Computational notebook: a minibinder against a phage tail assembly protein

The binder covers a largely nonpolar surface on the target, built from helices and the loops between them, with acidic and basic side chains scattered around it. The target is a phage tail assembly protein from Pseudomonas, and the sequence shown may be one domain of it. The binder is an 81-residue minibinder. Every structure and every effect on binding here is a reasoned estimate from a prediction model; nothing has been measured.

Target sequence: MTDSTGLSVKTIAGREIVFRELTVGDVRAMANDKSEFEVITDGLFPALSLRDLPRLTSLTLEEIDQMLPSQVAKVIDYCKECNPHFFDLLARLSKSEKA
Starting binder sequence: SMIEKRVEELYQALVAGNFKSNEEFHNTLVEFIRLVQLLGKKVSKFDYHVFMAGYLRAKEEGDEEEAKRLTRQYLDKILNQ

Structure prediction before any mutation:
């Protein structure tokens, strides 16, 4: 269910999860994150780092660690639905790296 | 070294783009990144996801040449540090 604040609630694997649109501050923080790529945390899913999921959902890192990868994949799909502007920005940034 | 030779092999496979699926491409890319990090190259979490967003968008649009261009650009950026 989506309300006027951009929040949506979905049940995945028996968990009620709140999905939310990133604030401008969240986007800025993610873009300024100087973290080195880590194969599991950042590379398990191409669209989004596991450490960023708590910005887009009510899930904690501990809860995410207990979920199946197939369940987290569904969570990420809903994150994309709730944040089309952010994922558009990422794709546009990939093109602006022209030499 | 054996790592440098494997990195070159993965580079050529990635830029050639003859993968059966996005998952196969992704797994190959993650191996490439792991090896270049062992060689001391810096790989940013954010830049990785920026690249993947562009790559997947191009693949969804059927623009294979754009997907290849983005891939070469990204890998060259990592290697030319």
């Amino acid at each position: 269910m989506t309300d006027s604040t951009g929040l949506s609630v979905k049940t995945i694997a028996g968990r009620e999860i709140v999905f939310r649109e990133l604030t401008v501050g969240d986007v800025r923080a993610m873009a300024n994150d100087k973290s080195e790529f880590e194969v599991i945390t950042d590379g398990l899913f191409p669209a989004l780092s596991l450490r960023d999921l708590p910005r887009l959902t009510s899930l904690t890192l501990e809860e995410i660690d207990q979920m199946l990868p197939s369940q987290v994949a569904k969570v990420i799909d809903y994150c994309k639905e709730c944040n089309p502007h952010f994922f558009d920005l990422l794709a546009r940034l990939s093109k602006s790296e022209k030499a | 070294s054996m790592i440098e030779k494997r990195v070159e092999e993965l580079y050529q496979a990635l830029v050639a783009g003859n993968f059966k699926s996005n998952e196969e491409f992704h797994n190959t890319l993650v191996e490439f990144i792991r090896l270049v990090q062992l060689l001391g190259k810096k790989v940013s979490k954010f830049d990785y996801h920026v690249f993947m967003a562009g790559y997947l968008r191009a693949k969804e649009e059927g623009d294979e040449e754009e997907a290849k261009r983005l891939t070469r650009q990204y890998l060259d950026k990592i290697l030319n540090q």

In the starting model, binder helices 2 and 3 make most of the interface. Binder V30, I33 and V43 lie near the target's F37, V39 or both, and binder F46 sits among the target's M30, A31, L90 and L93. Binder H49 reaches the target loop from A47 to S49. At the edges, binder K45 pairs with the target's D33 and D52, and binder R57 pairs with the target's D88. Each design below changes the parent sequence, meaning the best one so far.

1. Following H26M+H49M, the complex with the target is predicted to be far less stable. H26, on helix 2, hydrogen-bonds through its side chain to the backbone of the target's G43; M26 keeps only the packing on P46. H49, on helix 3, hydrogen-bonds to the backbone of the target's D42, P46 and S49. M49 loses those bonds and packs on A47, L48, F86 and L90 instead. Lost hydrogen bonding at one or both positions may explain the drop, but the pair is not separated. The parent sequence stays.

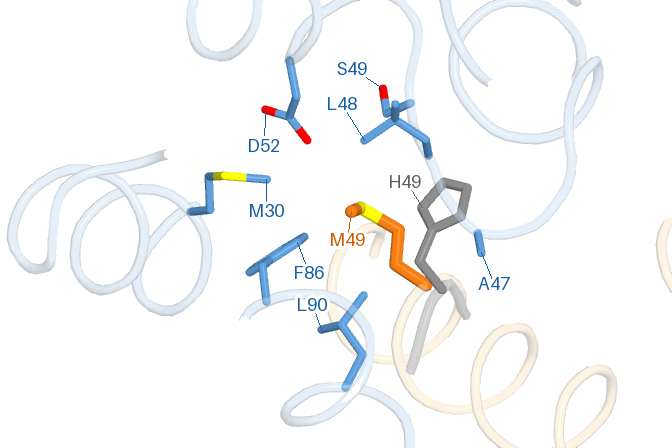
H49M with the target's M30, A47, L48, S49, D52, F86 and L90; old side chain gray, new one orange, target residues blue. These views use one predicted model apiece and draw its polar contacts as dashes; the discussion ignores those that don't recur across predictions.

2. If A53L+R57A is made, the binder is expected to bind the target far worse. Both positions are on helix 3. A53 packs on the target's L90 and A91; L53 keeps L90, loses A91 and adds A47 and F87. R57 forms a salt bridge with the target's D88 and packs on A91, while A57 has no steady contact. Losing the charge pair is a likely cost, though the effect of the larger L53 cannot be told apart from it. The parent sequence stays.

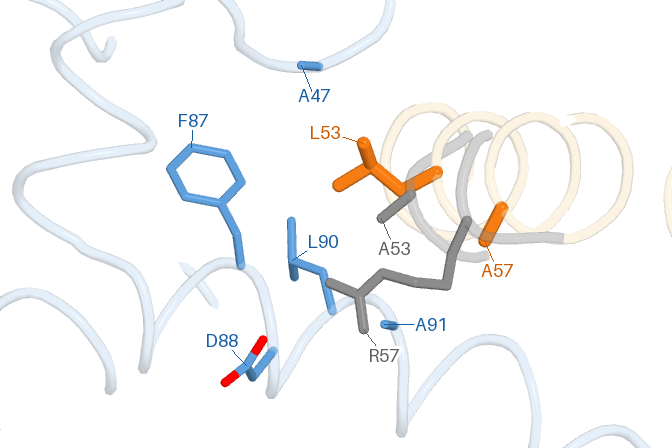
A53L and R57A with the target's A47, F87, D88, L90 and A91.

3. Summary for Y48H+L56M+R69D: a predicted improvement. On helix 3, Y48 packs on the target's F37 and G43, and H48 keeps only F37. L56, also on helix 3, packs on the target's P46; M56 keeps that and adds A47. Position 69, on helix 4, has no steady target contact before or after. The extra nonpolar contact of M56 may help, but the three changes arrive together and none can be credited alone. This design becomes the parent sequence.

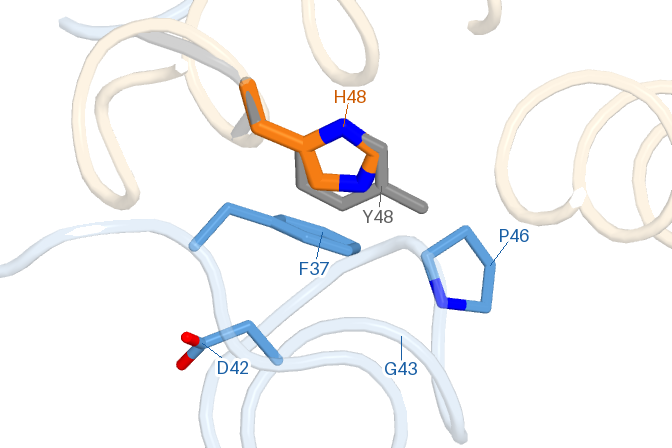
Y48H with the target's F37, D42, G43 and P46.

4. What F46L does, basically, is leave predicted binding about as it was. F46, on helix 3, packs on the target's M30, A31, L90 and L93; the smaller L46 keeps only A31. Elsewhere, binder E66 and Q73 gain hydrogen bonds to the backbone of the target's S96 and E97, which may offset the lost packing. The parent sequence keeps F46.

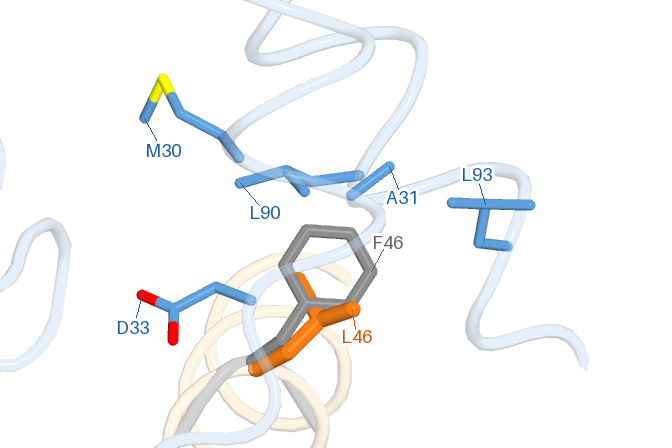
F46L with the target's M30, A31, D33, L90 and L93.

5. The E23D variant is expected to keep roughly the affinity of the parent sequence. E23, on helix 2, has no steady contact with the target, and D23 only grazes P46. The charge is the same and the side chain slightly shorter, so a small effect seems reasonable. The parent sequence stays.

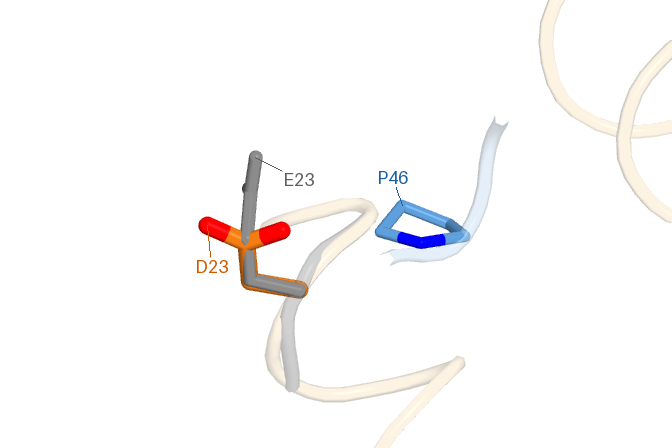
E23D with the target's P46.

6. Following V30L+R57K+E66R, the complex with the target is predicted to be less stable. On helix 2, V30 packs on the target's F37 and G43, and L30 adds V39. On helix 3, R57 gives up its salt bridge with the target's D88, and K57 makes only slight contact with A91. On helix 4, E66 lies lightly against the target's K95 and K98, whereas R66 touches S94. The lost salt bridge may outweigh the added packing at 30, but the changes are not isolated. The parent sequence stays.

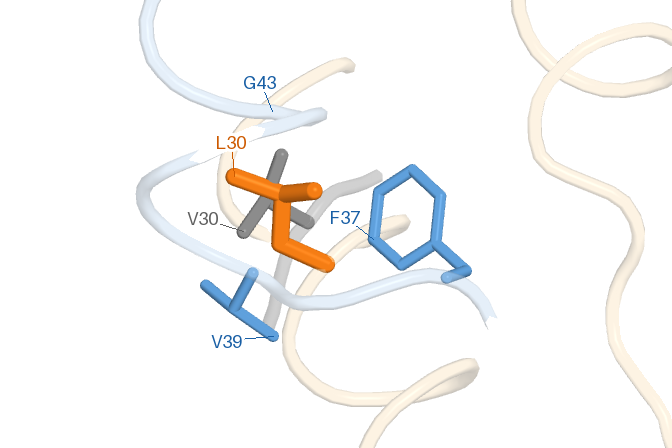
V30L with the target's F37, V39 and G43.

7. If V30I+M56E is made, the binder is expected to bind the target worse. I30, on helix 2, keeps V30's packing on the target's F37 and G43 and adds V39. On helix 3, M56 packs on the target's P46 and A47, while E56 has only a faint contact with P46. A charged side chain is probably a poor match for this nonpolar spot, though I30 may also contribute. The parent sequence stays.

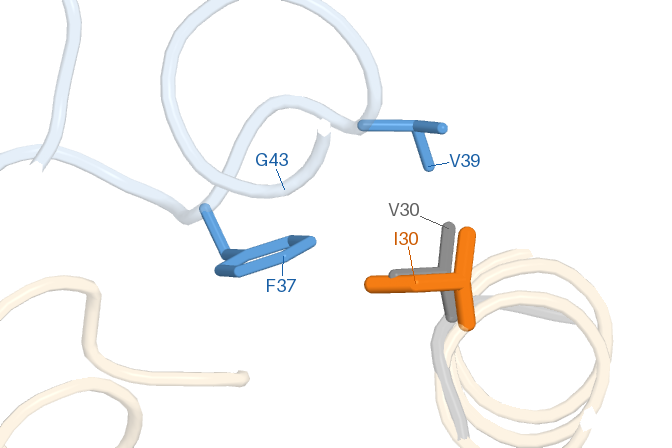
V30I with the target's F37, V39 and G43.

8. Summary for R34V: a predicted improvement. R34, on helix 2, packs on the target's V39, and V34 does the same. Binder Q37 loses its hydrogen bond to the target's E36. A nonpolar valine probably suits V39 better than a charged arginine does, and here the change stands alone. This design becomes the parent sequence.

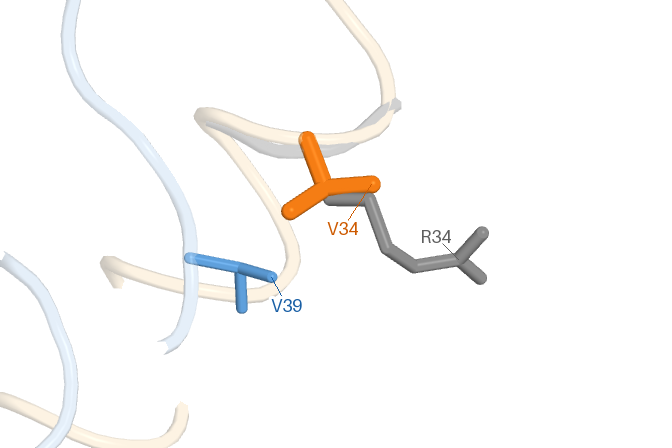
R34V with the target's V39.

9. What H48F+H49F does, basically, is boost predicted binding. Both positions are on helix 3. F48 still packs on the target's F37, as H48 does. F49 loses H49's hydrogen bonds to the backbone of the target's P46 and S49, but packs on P46 as well as D42, A47, L48 and S49. The nonpolar rings may suit these surfaces better than histidine, although the two changes are not separated. So losing hydrogen bonds at 49 need not be harmful in itself. This design becomes the parent sequence.

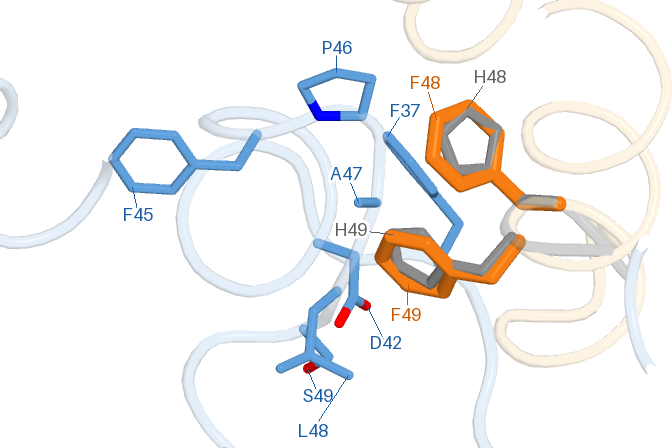
H48F and H49F with the target's F37, D42, F45, P46, A47, L48 and S49.

10. The Q37F+A53V+R57G variant is expected to lose affinity for the target. On helix 2, binder Q37 hydrogen-bonds to the backbone of the target's F37; the new phenylalanine packs on that residue instead. On helix 3, V53 keeps A53's packing on the target's L90 and A91, but G57 loses R57's salt bridge with D88 and its packing on A91. The missing charge pair is a plausible cause, not an isolated one. The parent sequence stays.

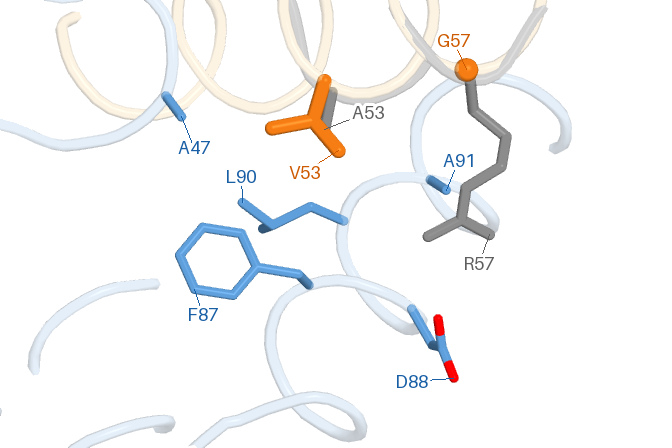
A53V and R57G with the target's A47, F87, D88, L90 and A91.

11. Following F48D+V50A+D69E, the complex with the target is predicted to be far less stable. On helix 3, D48 still packs on the target's F37, as F48 does. V50 packs on the target's L93 and S94; the smaller A50 shifts to L90 and L93. On helix 4, E69 makes slight contact with the target's K98, where D69 has no steady contact. Binder K45 also loses its salt bridge with the target's D52. A charged group facing F37 may be costly, but the three changes cannot be separated. The parent sequence stays.

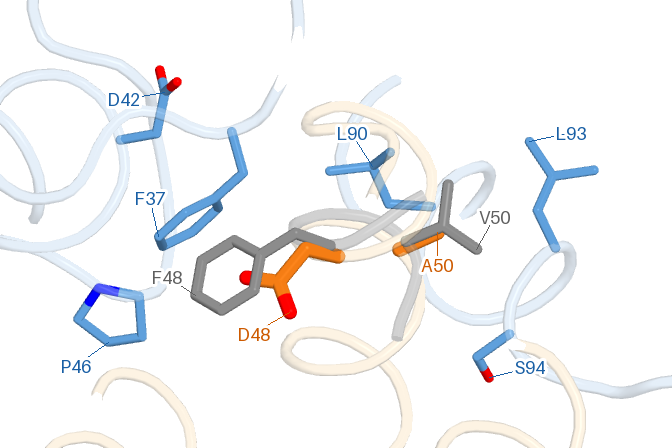
F48D and V50A with the target's F37, D42, P46, L90, L93 and S94.

12. If L70M is made, the binder is expected to bind the target about equally well. L70, on helix 4, packs on the target's S94, and M70 touches it only lightly. Both side chains are nonpolar and similar in size, which fits a small effect. The parent sequence stays.

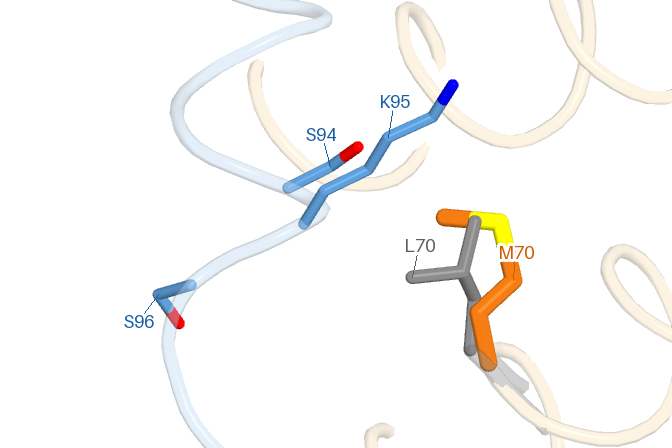
L70M with the target's S94, K95 and S96.

13. Summary for Q73F: a neutral change, by prediction. Q73, on helix 4, has a slight contact with the target's K98. F73 packs on both E97 and K98, and binder L70 also gains packing on K98. The contacts do not explain why this extra packing brings no clear gain. The parent sequence stays.

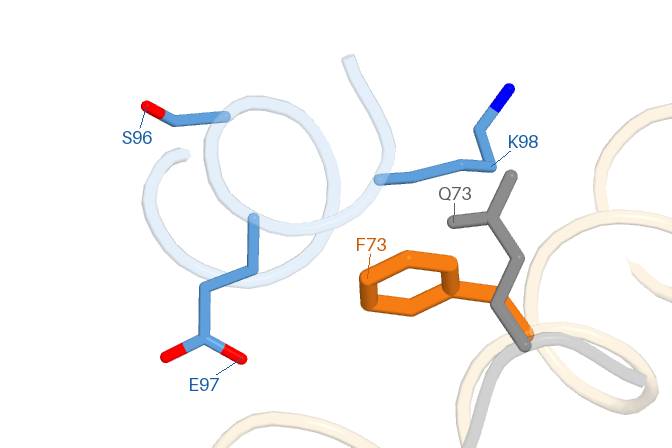
Q73F with the target's S96, E97 and K98.

14. What V43H does, basically, is reduce predicted binding. Position 43 is in the loop before helix 3. H43 keeps V43's backbone-to-backbone hydrogen bond with the target's F37 and still packs on that residue, so the contacts alone do not show the loss. Histidine's greater polarity may make it a poorer neighbor for F37 than valine. The parent sequence stays.

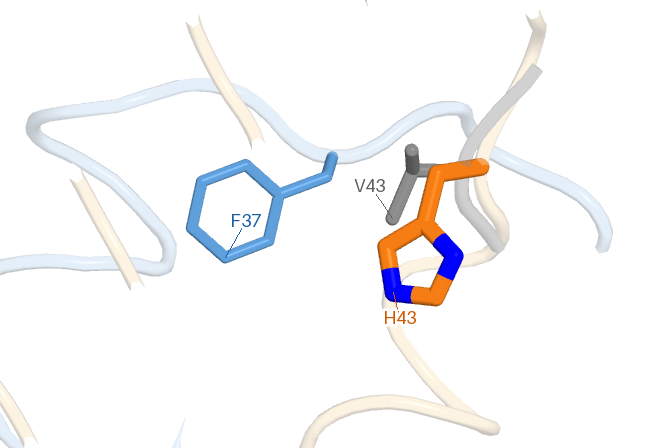
V43H with the target's F37.

15. The K45A+L70M variant is expected to keep about the same affinity as the parent sequence. K45, on helix 3, forms salt bridges with the target's D33 and D52 and packs on D42, but it also lies close to the like-charged R51. A45 gives up all of this and keeps the backbone hydrogen bond with S35. On helix 4, M70 again touches the target's S94 only lightly. Relief from R51 may offset the lost salt bridges. Since L70M alone is also neutral, K45A appears to cost little. The parent sequence stays.

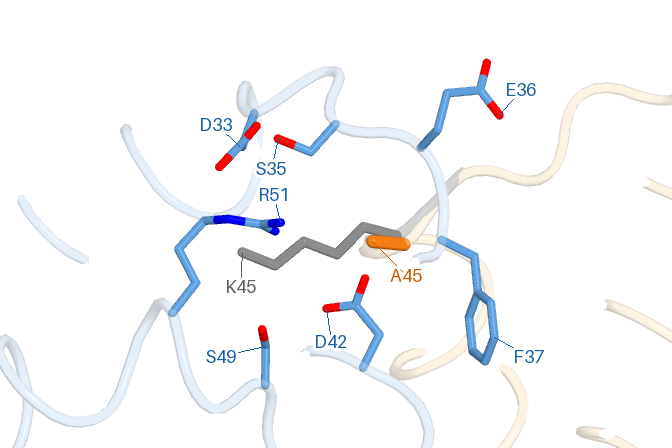
K45A with the target's D33, S35, E36, F37, D42, S49 and R51.

16. Following V30D+V43S+K45N, the complex with the target is predicted to be far less stable. On helix 2, V30 packs on the target's F37 and G43, while D30 only skims G43. In the loop, S43 keeps the backbone hydrogen bond with F37 but loses V43's packing on it. On helix 3, N45 loses K45's salt bridges with the target's D33 and D52 but keeps D42. Binder M56 also loses P46 and A47. Replacing nonpolar side chains near F37 with polar ones may be the main cost, though the three changes come together. The parent sequence stays.

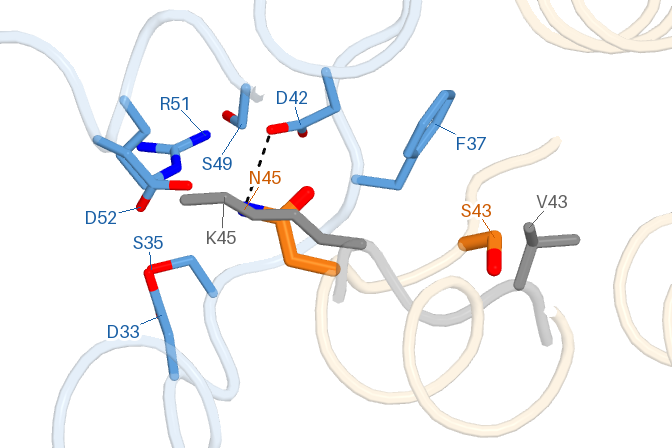
V43S and K45N with the target's D33, S35, F37, D42, S49, R51 and D52.

The best design overall is the one carrying H48F+H49F, which also holds R34V, L56M and R69D. It is predicted to bind far better than the starting sequence, and its modelled interface is confident.

Final binder sequence: SMIEKRVEELYQALVAGNFKSNEEFHNTLVEFIVLVQLLGKKVSKFDFFVFMAGYMRAKEEGDEEEAKDLTRQYLDKILNQ

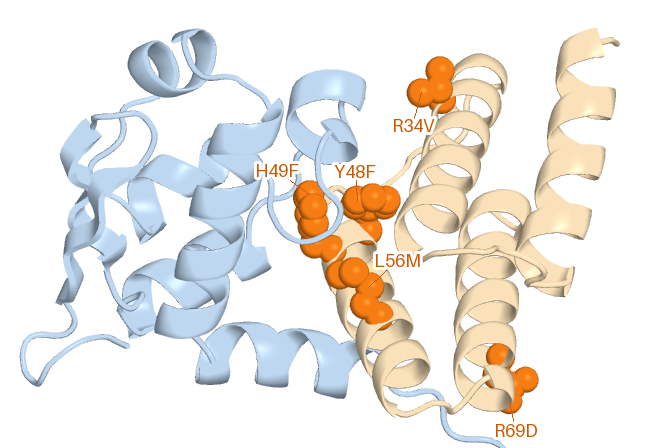
The whole final complex, target pale blue and binder pale orange, with the side chains that differ from the start as orange spheres.

What this target wants, as far as the predictions go, is a nonpolar face on binder helices 2 and 3. Around the target's F37 and V39, they favor valine at 30, 34 and 43 and phenylalanine at 48. Only R34V and V43H are tested alone, so the case at 30 and 48 is weaker. Against the target's P46 to S49 loop, they favor phenylalanine at 49 and methionine at 56, and a charge at 56 looks unwise. Keeping H26 is prudent, since its only replacement comes in a much weaker pair. Arginine at 57, facing the target's D88, is worth keeping: every design that replaces it is predicted to be worse, though always alongside other changes. Small A53 is also the cautious choice. There seems to be more freedom at 23, 46, 70 and 73, where single changes are about neutral, and probably at 45, where alanine costs little. Above all, the predictions advise against putting acidic or other polar side chains where the binder meets F37 or P46, and against trading away R57 for a little more packing.